# Tuning a minibinder against a putative quinol monooxygenase

The target, a putative quinol monooxygenase from Clostridioides mangenotii: MIKIIAKFFIKENELDNALNLCERLVVETRKEDGCISYEVYQDKSYKNQIVILEEWKNQDCLDNHSQADHFKYYVPQIVELSKDKTTNFYTKII

The starting design, a 76-residue minibinder: SEAADLELLEDVLAEAERLIEAGEGEDEEALRELKRRVREKYGDGWEQRLARAFIREMKRLAEEPEKVPIIMALFL

The site combines a hydrophobic patch on the target (L62, F71, P76, V79) with a polar rim that includes K11, Q59, Q67, E80 and D84. The binder covers it mainly with helices 3 and 4.

All structures and outcomes here are computed, and none has been confirmed by experiment. Each mutant is built on and compared with the reference, the best design so far. Substitutions are always in the binder.

## Q48->E

What is the expected binding outcome of Q48->E?

Prediction: Probably improved binding, making this the new reference.

In helix 3, glutamine hydrogen-bonds to the backbone of target S82. Glutamate trades that bond for a salt bridge with target K11, and binder R39 gains another with target D84. Better charge pairing is the likely benefit.

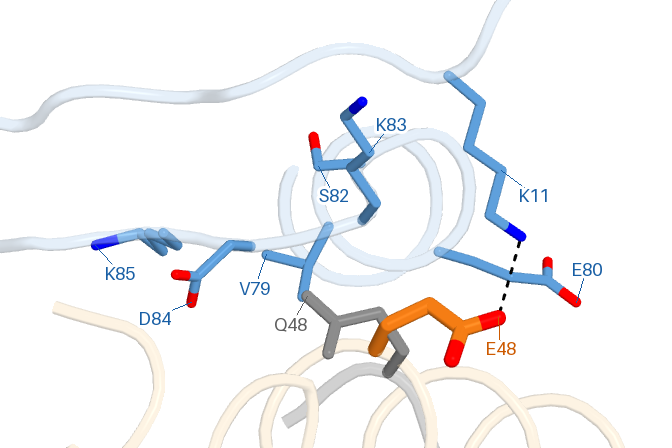
Q48->E near target K11, E80 and S82, with the old side chain gray, the new one orange and target residues blue. Only one of the repeated predictions is pictured each time, with dashes for its possible hydrogen bonds; the text follows the consensus of the predictions, so the two can differ.

## E28->R + A51->F

Does E28->R + A51->F favour binding or disfavour it?

Prediction: Strongly disfavours it.

In the reference, E28 of helix 2 hydrogen-bonds to target Q59, while A51 of helix 3 nestles against target P76, V79 and E80. The mutant cannot be placed reliably. A phenyl ring may overfill the alanine's space, though neither substitution is tested alone.

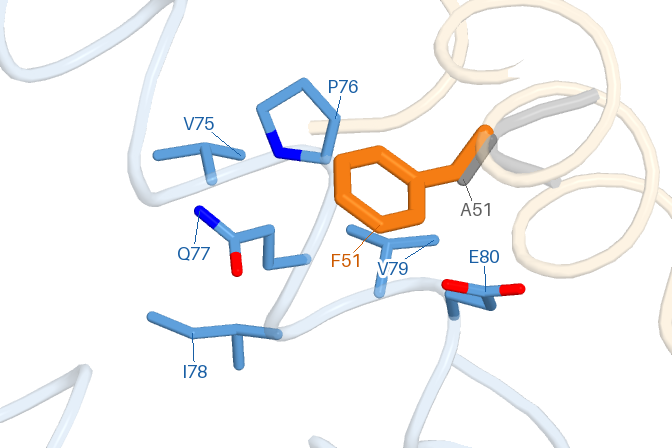
A51->F laid onto the reference pose, beside target P76, V79 and E80.

## F54->E

How does F54->E stack up against the reference on binding?

Prediction: Far behind it.

F54 in helix 3 rests on target P76, a favourable pairing of aromatic and proline rings. With glutamate, no convincing complex emerges, probably because a charge is a poor replacement at this nonpolar contact.

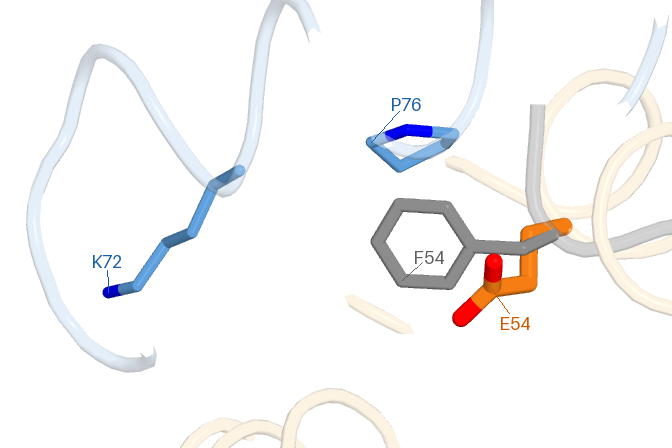
F54->E overlaid on the reference pose, with target K72 and P76.

## R52->L + P69->L

What is R52->L + P69->L expected to do to binding?

Prediction: Probably diminish it.

Leucine at 52 in helix 3 still touches target E80 and removes a positive charge near target K11. In helix 4, leucine at 69 stays against target Q67 but lacks proline's backbone hydrogen bond to it. Binder R39 also loses its salt bridge, and binder E48 now sits near the like charge of target E80. These costs may outweigh the relief.

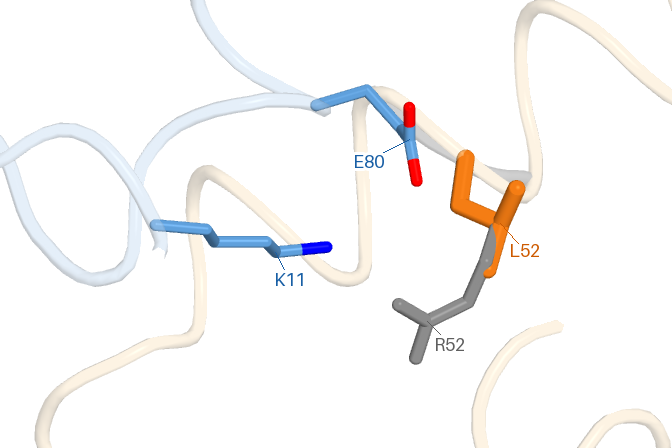
R52->L with target K11 and E80.

## M72->R + F75->G

Does M72->R + F75->G help binding or hinder it?

Prediction: Hinders it severely.

Both original helix 4 residues lie on target F71 and P76, and binder F75 also reaches target V79. The mutant has no dependable binding geometry. Adding a charge and deleting a ring plausibly ruins this hydrophobic cover, and glycine may also loosen the helix.

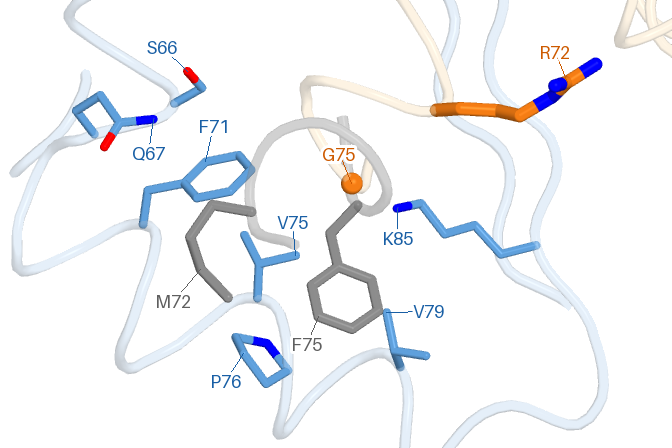
F75->G and M72->R around target F71, P76 and V79.

## F75->Q + L76->Y

How does F75->Q + L76->Y compare with the reference on binding?

Prediction: A long way behind.

L76, the binder's last residue, tucks against target L62, S66, F71 and F89, and its backbone hydrogen-bonds to target K85 and T87. Once it is enlarged and its neighbour made polar, the binder's placement becomes uncertain. Crowding, lost hydrophobic contact or both could be responsible.

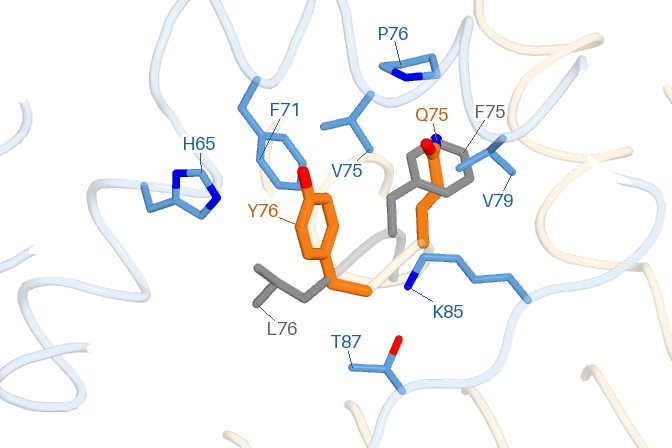
L76->Y and F75->Q laid onto the reference pose, near target F71, K85 and T87.

## A51->L + F54->L

What binding outcome should we expect from A51->L + F54->L?

Prediction: Probably much weaker binding.

Both helix 3 positions meet target P76 in the reference, but the mutant finds no well-defined pose. Since leucine is also hydrophobic, shape seems to matter: it may be too big at 51, a poor stand-in for a flat ring at 54, or both.

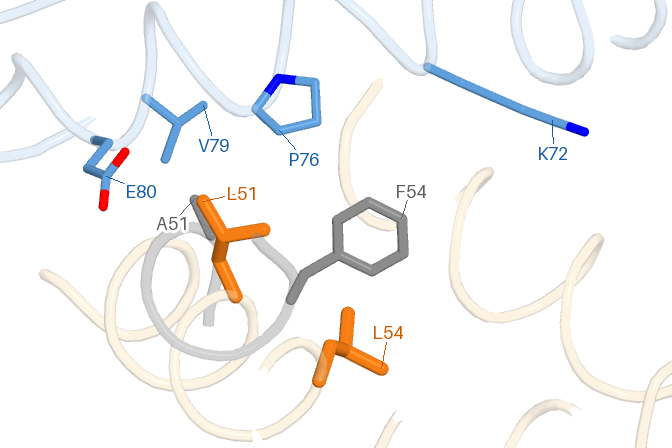
A51->L and F54->L beside target P76, V79 and E80.

## E26->R + D44->K

Is E26->R + D44->K favourable or unfavourable for binding?

Prediction: Favourable, and both substitutions carry forward.

Neither acidic loop residue has a consistent target contact. Now the arginine hydrogen-bonds to target Q67 and the lysine lies against target D84, although binder R39 loses its bridge there. Positive charges may suit the nearby acids, target D63 and D84, but the credit cannot be divided.

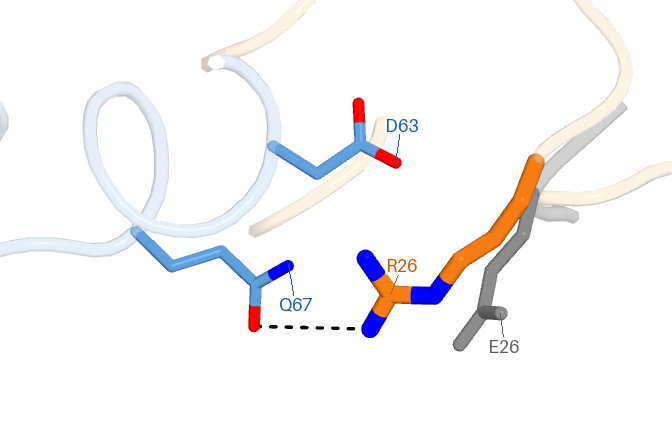
E26->R with target D63 and Q67.

## K44->R + E48->Y

Where does K44->R + E48->Y stand against the reference on binding?

Prediction: Behind it.

Arginine in the loop only grazes target D84, where lysine sits snugly. Tyrosine at 48 still touches target K11 and E80 but cannot form glutamate's salt bridge. Either loss could explain the decline.

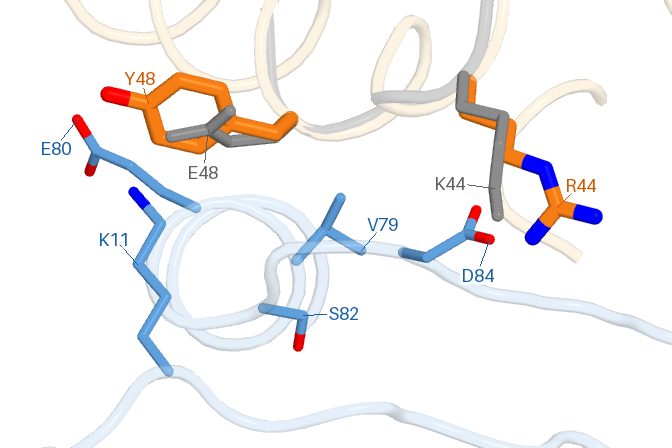
E48->Y and K44->R near target K11, E80 and D84.

## E48->N + F75->V

What is the likely effect of E48->N + F75->V on binding?

Prediction: Probably a large drop.

The mutant yields no trustworthy pose to inspect. Neutral asparagine cannot keep the salt bridge to target K11, and valine is presumably too small to span target F71, P76 and V79 as phenylalanine does.

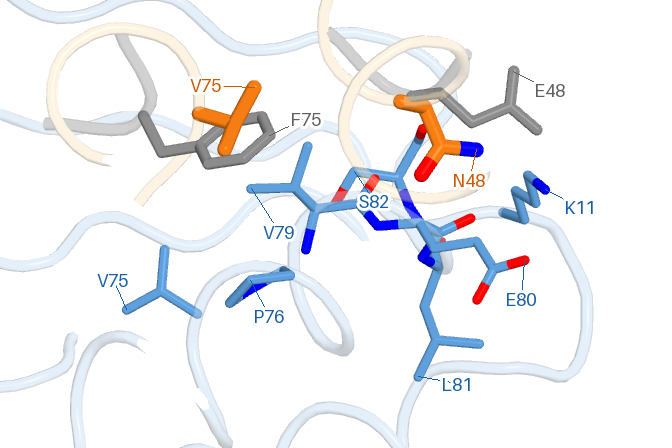
E48->N and F75->V overlaid on the reference pose, with target K11, P76 and V79.

## E28->L + A51->R

Does E28->L + A51->R work for binding or against it?

Prediction: Heavily against it.

No reliable complex appears. Leucine's side chain cannot hydrogen-bond to target Q59, and arginine brings bulk and charge to alanine's spot by target P76 and V79. Every enlargement of binder A51 accompanies a steep fall, suggesting tight space, though each comes with a second substitution.

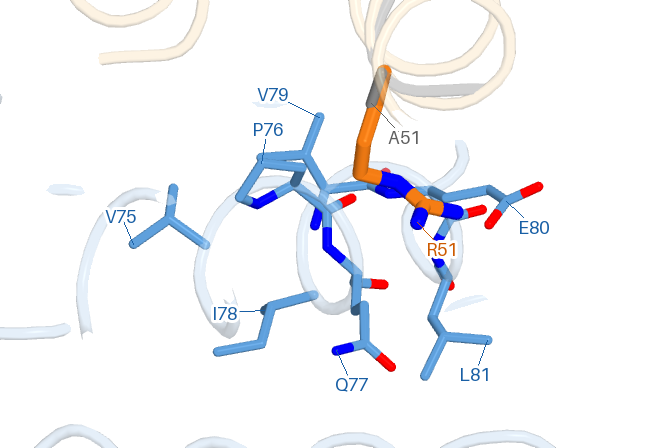
A51->R laid onto the reference pose, beside target P76, V79 and E80.

## L76->S

How does L76->S measure up to the reference on binding?

Prediction: It falls behind.

Serine only brushes the site that the terminal leucine fills, losing contact with target L62 and the backbone hydrogen bonds to target K85 and T87. The hydrophobic side chain probably holds the chain end where those bonds can form.

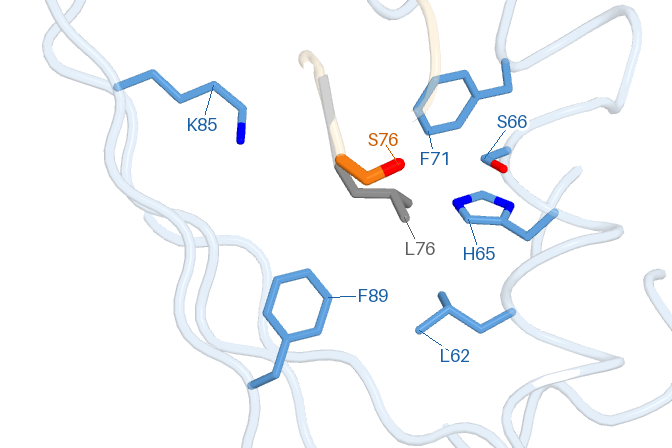
L76->S among target L62, S66, F71 and F89.

## M58->R + P69->T

What should happen to binding with M58->R + P69->T?

Prediction: It probably improves, and this mutant becomes the reference.

M58 in helix 3 has no lasting target contact, whereas arginine donates a hydrogen bond to the backbone of target K72. Threonine at 69 leans on target Q67, as proline does. The new bond is a plausible contributor, but neither substitution is isolated.

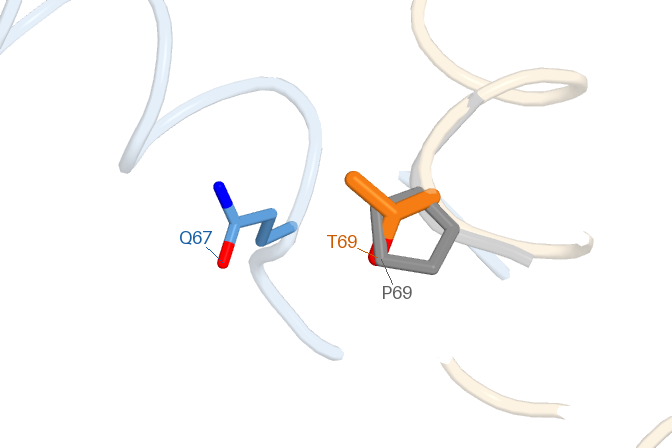
P69->T next to target Q67.

## K44->D + E48->Q

Does K44->D + E48->Q favour binding or disfavour it?

Prediction: Disfavours it.

Both positions revert to their starting residues. Aspartate hardly reaches target D84, whose charge it shares, and glutamine keeps contact with target E80 but loses the bridge to target K11. This supports the idea that complementary charges help along the rim.

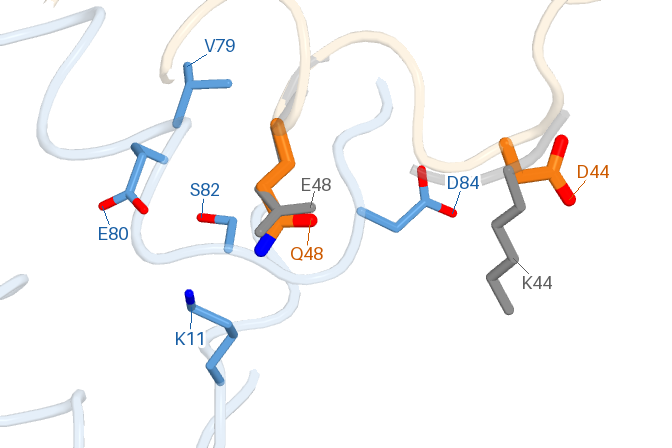
E48->Q and K44->D near target K11, E80 and D84.

## R26->Q + E47->D

How does R26->Q + E47->D stack up against the reference on binding?

Prediction: Roughly level, so the reference stays.

By now, binder R26 only skims target D63 and Q67, so glutamine may have little to lose. In helix 3, aspartate at 47 touches target V79 instead of K85 but remains near the like charge of target D84. Binder E28 slips off target Q59, with no evident net cost.

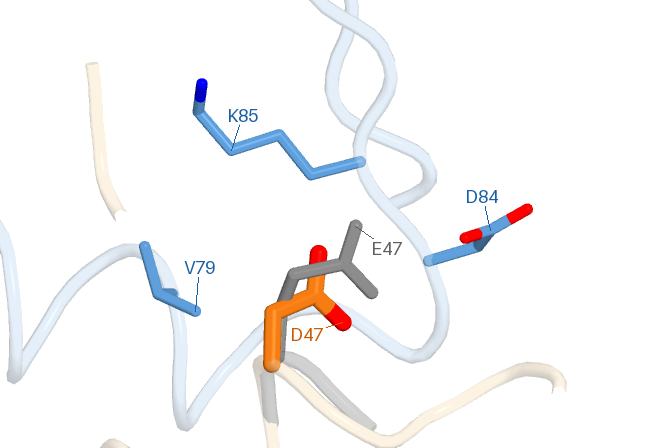
E47->D with target V79, D84 and K85.

## K35->L + F75->Y

What is the expected binding outcome of K35->L + F75->Y?

Prediction: Probably diminished binding.

In helix 2, leucine gives up lysine's faint contact with target F89. Tyrosine at 75 keeps target F71, V79 and the backbone bond to target K85, but touches target V75 in place of P76. Its hydroxyl may sit poorly on this nonpolar patch, though position 35 could also contribute.

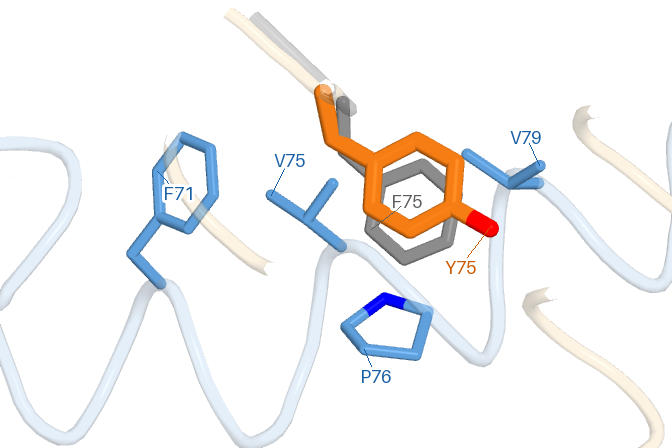
F75->Y against target F71, V75, P76 and V79.

## The final design

The best design carries E26->R + D44->K + Q48->E + M58->R + P69->T. It has a confidently modelled interface and is predicted to bind far better than the start.

Its sequence: SEAADLELLEDVLAEAERLIEAGEGRDEEALRELKRRVREKYGKGWEERLARAFIRERKRLAEEPEKVTIIMALFL

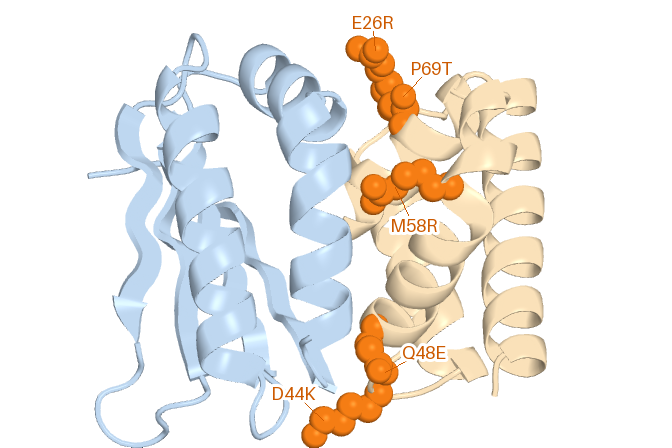
The final complex, with the target pale blue, the binder pale orange and side chains that differ from the start as orange spheres.

## What this target wants

The predictions favour a closely fitted hydrophobic core: binder A51, F54, I55, M72, F75 and L76 over the patch around target F71, P76 and V79. Single substitutions support the ring at 54 and the leucine at 76. Paired ones suggest keeping 51 small, 72 nonpolar and 75 a phenylalanine, while the case for I55 rests on contacts alone.

At the rim, they favour glutamate at binder position 48 to pair with target K11. Lysine at 44, beside target D84, and arginine at 58, reaching the backbone of target K72, also look useful, though neither is tested alone. The things to avoid appear to be bulk at 51, polar or charged groups in the core, smaller side chains in place of its aromatic rings, and loss of the negative charge at 48.